Substitutions in an antibody Fv against macrophage mannose receptor 1-like

Target, macrophage mannose receptor 1-like from Protacanthopterygii (possibly a single domain): MTTTMITVLMLFFQTTLGAPQTDGPFNLFNAESGIRQELARWVSGGRLYDTNNRKCAGVSGKTEGSTLVYSDCDEKSDLQQWQCSNNTLLTLKGQTLYLHINDNNDLVLSRDTGPRSRWIISGTTDGPCSRTHRGYI

Starting Fv: VH: EVHLLESGGNLVQPGGSLRLSCAASGFTFSSSAMSWVRQAPGKGLEWVSGVGHKPTFKDYADAVKGRFTITRDNSKNTLYLQMNSLRAEDTAIYYCAKDLYPYTPSAIDSWGQGTLVTVSS VL: DIQMTQSPSSLSASVGDRVTITCQASQDIGSQLAWYQQKPGKAPELRIYDASKLHTGVPSRFSGSGSGTDFTFTISSLQPEDIATYYCQQYFSETPTFGPGTKVDIK

Backbone model:
């Protein structure tokens, strides 16, 4: 009863209130470098799904300089789990490493929180974490 | 009050070139994204090009890529559109447009009066 | 490119009528949609941004709603000064596109 009521209320809230689609697709822009990432969306487990290639954004390792790679979505992979440390930073879950554009314009993990690690949703002033799926990240 | 004043529209032959200017005032030009939007006679609106407040963003509609160049001069509060290899279908009123958000094209919260470009033999 | 369509292409209504215009996007654009009013011989003017937000100084008879692919623009009580063509515009992509316009006349 209680678990069913909570689930129904969560679904009812999402569908009946007409809340903005916070988990819809978005385009990311890094204003310092001009680099873009098109048609991303949040999916369960803090994963970023690329609608074009139908793969999840992950990393080659958990160290500074590890590269962004797109792989089959795997909810058990901790290399594909992101979290928000603030509105504009994409943090590898459990790490102090952020999605970053280095001086060669490569997508890598870095400890740098400066402008090359700050992402916005194109056509807005919002960061990617403004679009996280409600109740899942 | 935001003011955008376009100039440089003219009659040109196909294959010719033209440079449009937009003098901006009444807002912090260097903090705003800017666009060009055109309207052919009796037709709808078409976004042409935009530039972010940090000029790392710059893009063009497919119809004008490789022929048109958008630039901005923040010291003169002026937006430019260099139009090369002009075609008859480029005939339009060209509007200078101020975008609502600073990084990439968005809703246009202010428009100039437009300048007419006619491409005809 | 994201294609935008509008319905109807034109309409005539009486002063005081409720007018509804719809706009469809070829893909999900969230709420990144604006509505413009263009009176004959004039530049366009912003009425609604972010699908439902009223631009500063716009009369409250104008409203917008929708998200995703389907959007609606409403004039709750048409006035003579509302004779214009109305355009929707998506800015989800970095190359925004406009709908073809809806001409609104007084009958």
């Amino acid at each position: 009863m209680t678990t069913t009521m909570i689930t129904v209320l969560m679904l009812f809230f999402q569908t009946t209130l007409g809340a903005p689609q916070t988990d819809g697709p978005f385009n990311l822009f890094n204003a310092e470098s001009g680099i873009r990432q098109e048609l991303a969306r949040w999916v369960s487990g803090g994963r970023l799904y690329d609608t074009n290639n139908r793969k999840c954004a992950g990393v080659s390792g958990k160290t500074e300089g590890s590269t962004l790679v797109y792989s089959d979505c795997d909810e058990k992979s901790d290399l594909q789990q992101w979290q928000c440390s603030n509105n504009t930073l994409l943090t590898l879950k459990g790490q102090t490493l952020y999605l970053h554009i280095n001086d060669n314009n490569d997508l890598v993990l870095s400890r740098d929180t400066g402008p090359r690690s700050r992402w916005i949703i194109s056509g807005t002033t919002d960061g990617p974490c403004s679009r996280t799926h409600r109740g899942y990240i | 009050e935001v003011h955008l004043l376009e100039s440089g529209g003219n009659l040109v032959q196909p294959g010719g070139s033209l440079r449009l200017s937009c003098a901006a005032s009444g807002f912090t030009f260097s903090s705003s994204a800017m666009s060009w939007v055109r309207q052919a006679p009796g037709k709808g609106l078409e976004w042409v090009s935009g530039v972010g407040h940090k000029p790392t963003f710059k893009d063009y509609a497919d119809a004008v890529k490789g022929r048109f160049t958008i630039t901005r001069d923040n010291s003169k509060n002026t937006l430019y559109l260099q139009m090369n290899s002009l075609r008859a279908e480029d005939t339009a009123i060209y509007y200078c447009a101020k975008d609502l958000y600073p990084y990439t094209p968005s809703a246009i919260d202010s428009w100039g009066q437009g300048t007419l470009v006619t491409v005809s033999s | 490119d994201i294609q935008m369509t509008q319905s109807p292409s034109s309409l005539s209504a009486s002063v005081g009528d409720r007018v509804t215009i719809t706009c469809q996007a070829s893909q999900d654009i969230g709420s990144q949609l604006a509505w413009y009013q263009q009176k004959p011989g004039k530049a366009p003017e912003l009425r609604i941004y972010d699908a439902s937000k009223l631009h500063t100084g716009v009369p409250s008879r104008f409203s917008g709603s929708g998200s995703g692919t389907d959007f609606t623009f409403t004039i709750s009580s048409l006035q003579p000064e509302d004779i214009a063509t109305y355009y929707c515009q998506q800015y989800f992509s970095e190359t925004p596109t406009f709908g073809p316009g809806t001409k609104v006349d007084i009958k």

Numbering ran sequentially along each chain rather than by an antibody scheme. All structures and outcomes were computed, and none was measured.

The site joined two stretches of target strand and loop, Thr22 to Leu39 and Ile120 to Thr125. The first offered hydrophobic Pro25 and Phe29 near charged Glu32, Arg36 and Glu38, and the second a loop of small residues around Gly123. In the starting model, heavy CDR2 met the first stretch, heavy CDR3 spanned both, and light CDR1 and CDR3 completed the interface.

Trial 1. Light glutamate 94 was changed to leucine. This CDR3 glutamate had formed a salt bridge with target Arg36 and a hydrogen bond with Ser122, but lay near the like-charged Glu38. The variant was predicted to bind better and became the reference, the design on which further substitutions were made and judged. Leu94 packed against target Arg36 and Ser122, while heavy Thr104, heavy Ser106 and light Phe92 gained contacts around target Ser122 and Gly123. Relief of repulsion and nonpolar packing probably outweighed the lost salt bridge.

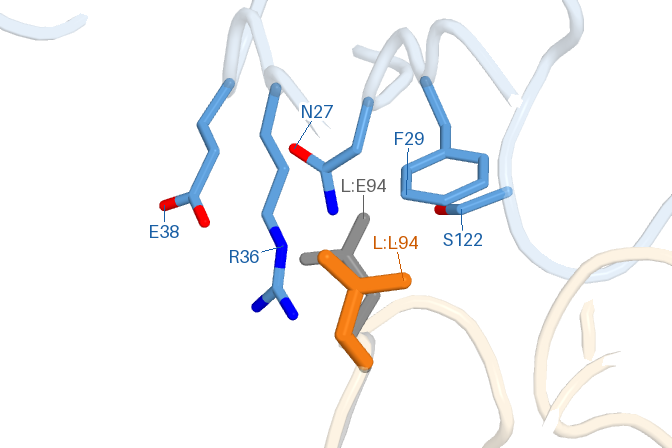
Light glutamate 94 (gray) to leucine (orange), with target residues including Arg36, Glu38 and Ser122 in blue. Only one of the repeated predictions is pictured each time, with dashes for its possible hydrogen bonds; the text follows the consensus of the predictions, so the two can differ.

Trial 2. Light aspartate 28, which rested on target Pro25 from CDR1, was changed to phenylalanine. The substitution was predicted to boost binding and was carried forward. Phe28 covered target Asp23, Gly24 and Pro25, although heavy Pro102 lost target Thr125. An aromatic face likely suited the proline ring and glycine backbone better than a carboxylate did.

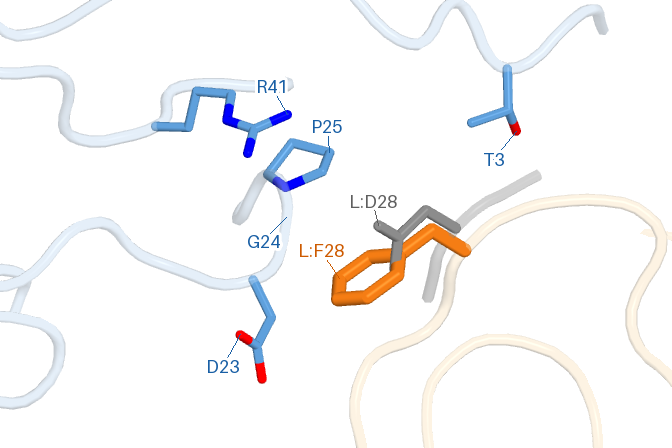
Light aspartate 28 to phenylalanine, beside target Asp23, Gly24 and Pro25.

Trial 3. Heavy tyrosine 101, in CDR3, was changed to threonine. The tyrosine had lain along target Gly123, Thr124 and Thr125. Predicted binding was far worse, and the reference stood. The variant could not be placed reliably on the target, perhaps because a short, branched side chain could not cover this loop as the ring had.

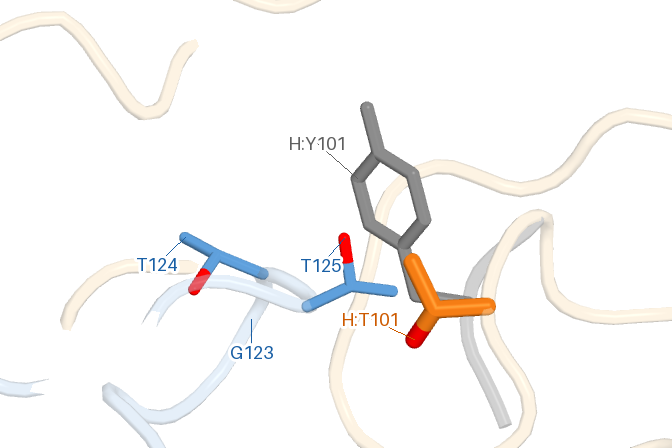
Heavy tyrosine 101 to threonine, overlaid on the reference pose by target Gly123, Thr124 and Thr125.

Trial 4. Light serine 93, a CDR3 residue that only grazed target Asn27, was changed to proline. This design was predicted to bind much worse and was set aside. No dependable pose emerged, and so slight a contact did not explain the loss. Proline may have distorted the backbone that positioned light Phe92 and Leu94.

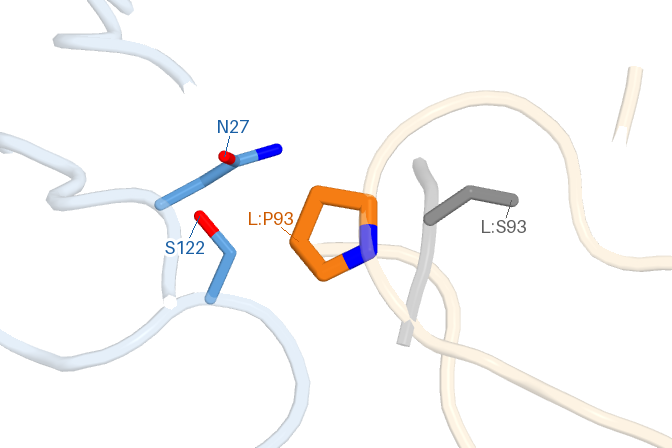
Light serine 93 to proline, near target Asn27 and Ser122.

Trial 5. Heavy tyrosine 101, packed against target Gly123 to Thr125, was changed to tryptophan. The substitution was predicted to diminish binding greatly, so tyrosine stayed. The modelled complex was too uncertain to yield contacts. Aromatic character alone seemed insufficient, and the fused rings may have been too bulky.

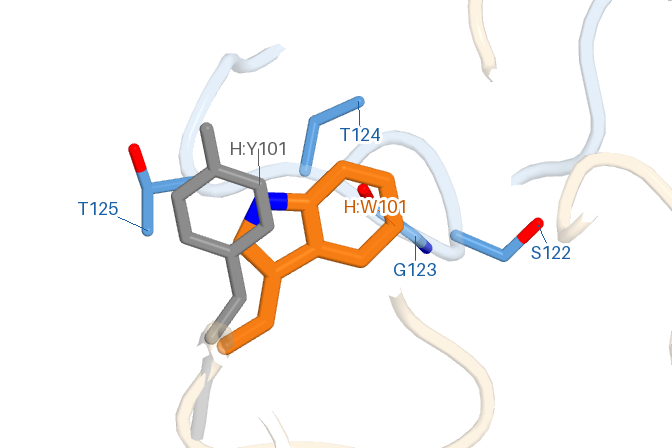
Heavy tyrosine 101 to tryptophan, overlaid on the reference pose by target Ser122 to Thr125.

Trial 6. Heavy threonine 56, in CDR2, was changed to isoleucine. It had hydrogen-bonded to the backbone of target Ala31 and leaned on Ser33. The variant was predicted to bind worse and was not kept. Ile56 merely brushed target Glu32, and light Phe92 and Leu94 lost contacts with target Ser122. New packing by heavy Phe57 and Pro102 apparently did not make up for the missing hydroxyl.

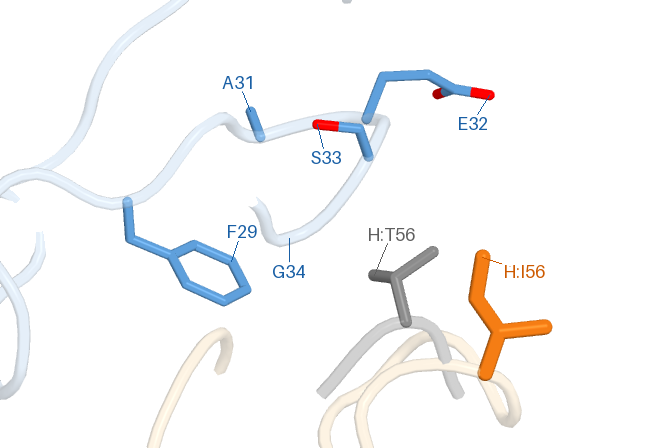
Heavy threonine 56 to isoleucine, beside target Ala31, Glu32 and Ser33.

Trial 7. Heavy aspartate 59, the CDR2 salt-bridge partner of target Arg36, was changed to glutamine. Binding was predicted to be far worse, leaving the reference in place. Gln59 held no lasting contact with the target, and some contacts with target Ser33 and Ser122 also lapsed. The negative charge probably mattered, particularly as light residue 94 no longer supplied one to the arginine.

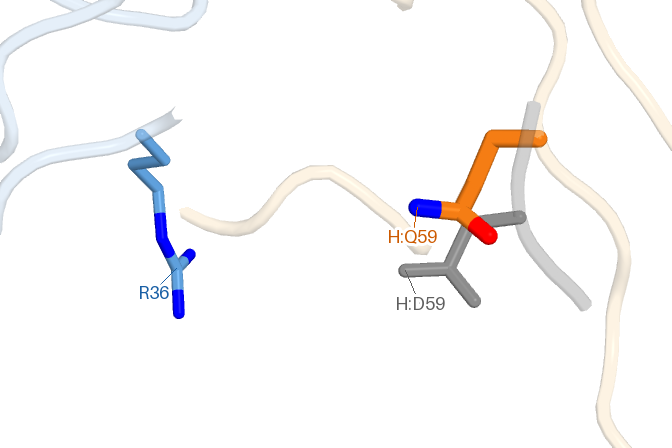
Heavy aspartate 59 to glutamine, with target Arg36.

Trial 8. Heavy phenylalanine 57 was changed to tryptophan, and light leucine 94 to phenylalanine. The former had touched target Phe29 from CDR2, the latter target Arg36 and Ser122. Together they were predicted to boost binding, and both entered the reference. Heavy Trp57 stayed on target Phe29, while light Phe94 spread across target Asn27, Phe29, Arg36, Glu38 and Ser122. Heavy Thr56 added packing against target Ala31 and Gly34. Fuller coverage of the strands was a plausible cause, but this trial could not apportion the credit.

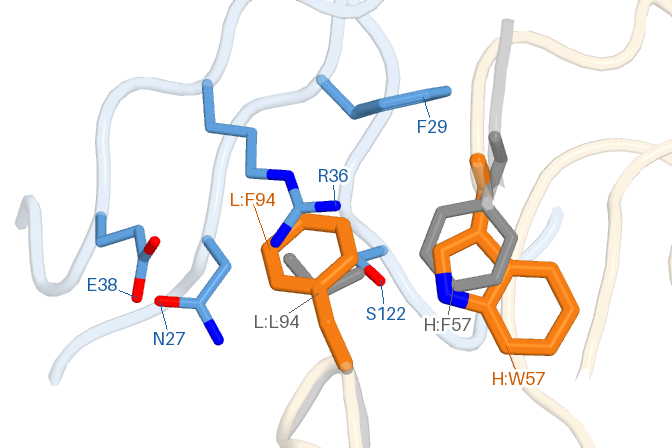
Light leucine 94 to phenylalanine and heavy phenylalanine 57 to tryptophan, around target Phe29, Arg36 and Ser122.

Trial 9. Heavy proline 105, a CDR3 residue in faint contact with target Ser122 and Gly123, was changed to glycine. The design was predicted to bind far worse and was dropped. Its placement on the target was unresolved. Proline's rigidity may have held the loop in shape for its neighbours, a role that flexible glycine would fill poorly.

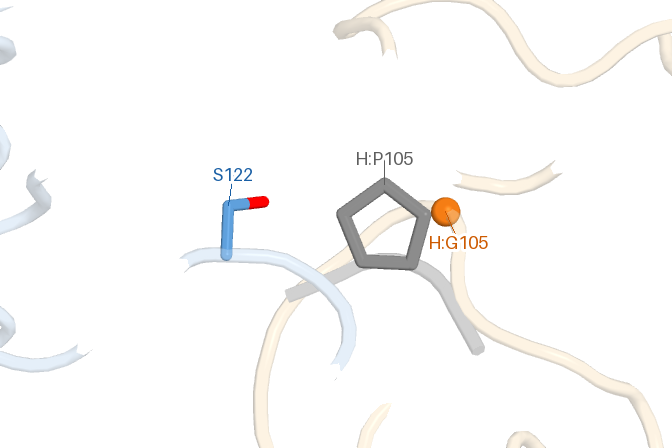
Heavy proline 105 to glycine, overlaid on the reference pose by target Ser122.

Trial 10. Heavy tyrosine 101, still lying on target Gly123, Thr124 and Thr125, was changed to phenylalanine. The variant was predicted to bind about as well, and the reference kept tyrosine. Phe101 touched the same residues, suggesting that the six-membered ring did the work and the hydroxyl was dispensable.

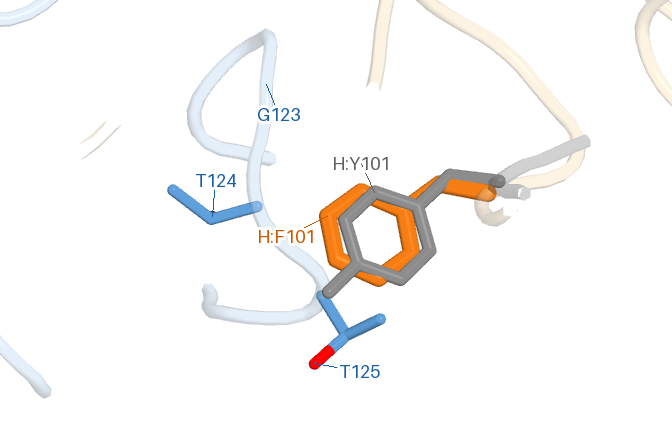
Heavy tyrosine 101 to phenylalanine, beside target Gly123, Thr124 and Thr125.

Trial 11. Heavy aspartate 59 was changed to threonine, and heavy tyrosine 101 to glutamine. They had engaged target Arg36 and Gly123 to Thr125, respectively. The pair was predicted to diminish binding sharply and was not adopted. Thr59 found no stable partner, Gln101 reached only target Thr124, and heavy Thr56 lost packing. The missing charge and the missing ring could each have contributed.

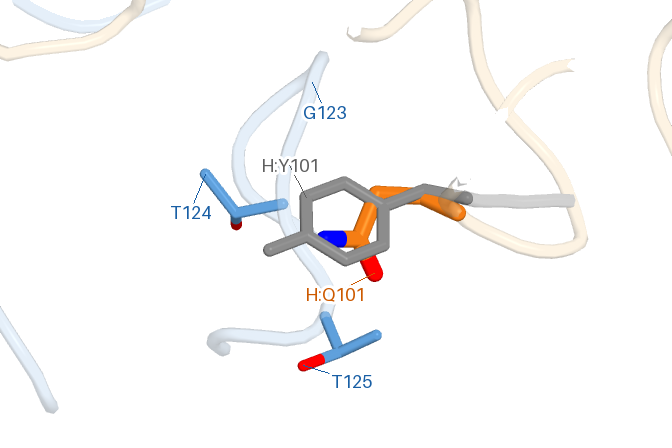
Heavy tyrosine 101 to glutamine, beside target Gly123, Thr124 and Thr125.

Trial 12. Light phenylalanine 94, which contacted target Asn27, Phe29, Arg36, Glu38 and Ser122, was returned to leucine, with heavy Trp57 retained. Much worse binding was predicted, so Phe94 remained. Leucine reached only target Phe29 and Arg36, and heavy Thr56 again lost packing. This isolated the value of Phe94 alongside heavy Trp57, probably because the larger ring filled the space between the two target stretches.

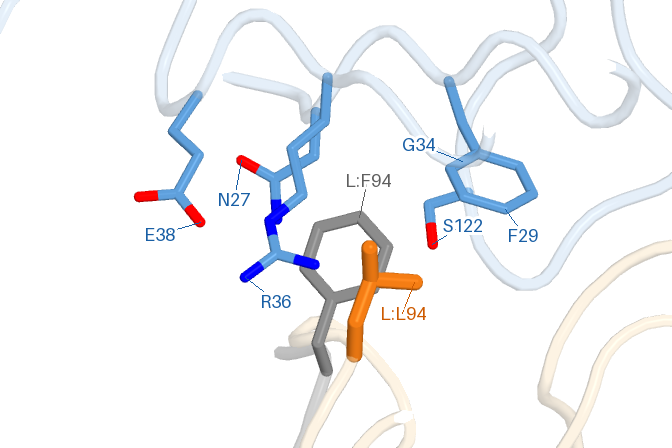
Light phenylalanine 94 to leucine, among target Asn27, Phe29, Arg36, Glu38 and Ser122.

Trial 13. Heavy tyrosine 101 was changed to serine, and light phenylalanine 94 to glutamine. Their rings had covered the target's Gly123 loop and the patch around its Phe29 and Arg36. The variant was predicted to bind far worse and was discarded. Ser101 packed against target Thr124 and hydrogen-bonded to its backbone, Gln94 kept only target Arg36, and heavy Lys54 lost its salt bridge to target Glu32. The polar replacements seemingly could not match the rings' broad packing, though their effects were not separated.

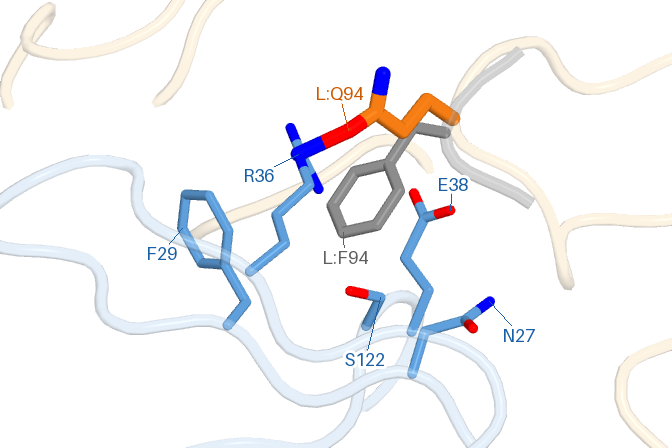
Light phenylalanine 94 to glutamine, near target Phe29, Arg36 and Glu38.

Trial 14. Heavy tyrosine 101, set against target Gly123 to Thr125, was changed to arginine. This was predicted to diminish binding severely, and the reference was unchanged. The model gave no trustworthy arrangement of the complex. A long, flexible cation was presumably a poor match for this uncharged loop.

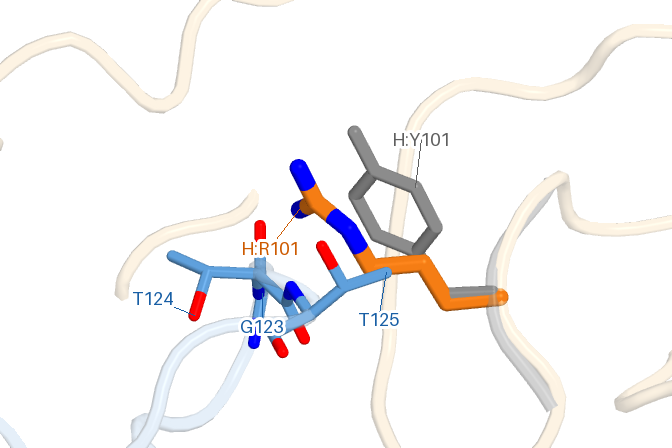
Heavy tyrosine 101 to arginine, overlaid on the reference pose by target Gly123 to Thr125.

Trial 15. Heavy lysine 58, in CDR2 and scarcely touching target Arg36, was changed to arginine. Predicted binding was essentially unchanged, and lysine was retained. Arg58 made the same marginal contact, consistent with a charge-preserving exchange at the edge of the interface.

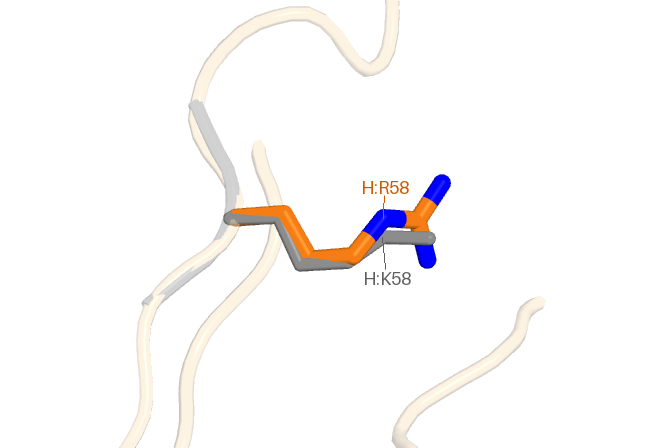
Heavy lysine 58 to arginine, with no target residue near enough to be drawn.

Trial 16. In light CDR3, tyrosine 91 was changed to leucine and serine 93 to tyrosine. Tyr91 had packed against target Gly123, and Ser93 had skimmed target Asn27. The combination was predicted to bind much worse and was not carried forward. With no reliable pose, contacts could not explain the result. Loss of the ring at 91, crowding at 93, or both may have been responsible.

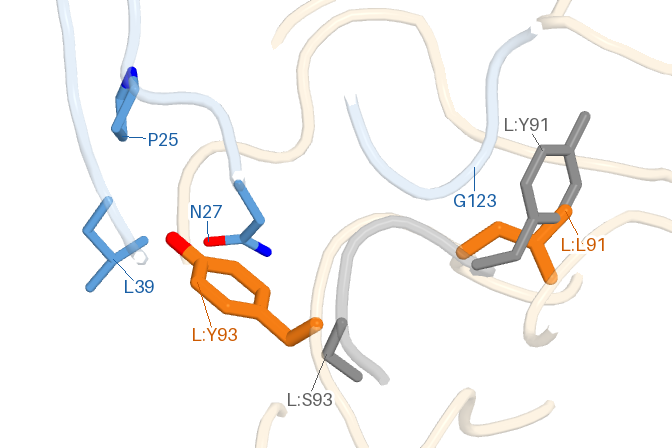
Light serine 93 to tyrosine and tyrosine 91 to leucine, overlaid on the reference pose by target Pro25, Asn27, Leu39 and Gly123.

The best design was the reference from trial 8, which was predicted to bind far better than the start and had a confidently modelled interface. It carried light aspartate 28 to phenylalanine, light glutamate 94 to phenylalanine and heavy phenylalanine 57 to tryptophan.

Final Fv: VH: EVHLLESGGNLVQPGGSLRLSCAASGFTFSSSAMSWVRQAPGKGLEWVSGVGHKPTWKDYADAVKGRFTITRDNSKNTLYLQMNSLRAEDTAIYYCAKDLYPYTPSAIDSWGQGTLVTVSS VL: DIQMTQSPSSLSASVGDRVTITCQASQFIGSQLAWYQQKPGKAPELRIYDASKLHTGVPSRFSGSGSGTDFTFTISSLQPEDIATYYCQQYFSFTPTFGPGTKVDIK

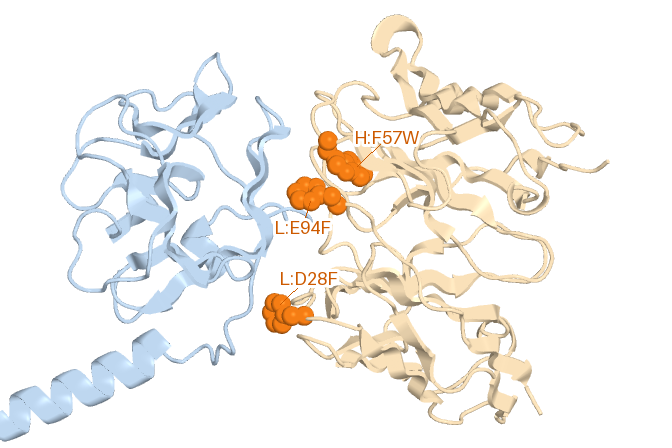
The whole final complex, with the target pale blue, the binder pale orange and side chains that differ from the start as orange spheres.

Against this target, the predictions favored aromatic packing supported by specific polar contacts. They preferred phenylalanine at light 28, over target Gly24 and Pro25, and at light 94, among target Phe29, Arg36 and Ser122. At heavy 101 they favored tyrosine or phenylalanine along target Gly123 to Thr125. The preferred polar partners were heavy Asp59 for target Arg36 and heavy Thr56 for the backbone of target Ala31. Heavy Lys54, Tyr103 and Thr104 and light Gln32 and Phe92 also carried the modelled interface but were never varied, and heavy Trp57 was not shown to help by itself.

The predictions disfavored a smaller, bulkier or charged residue in place of the six-membered ring at heavy 101, a neutral residue at heavy 59, isoleucine at heavy 56, and leucine at light 94 once heavy Trp57 was present. They also favored keeping heavy Pro105 and avoiding proline at light 93, positions that hardly met the target but probably shaped the loops that did.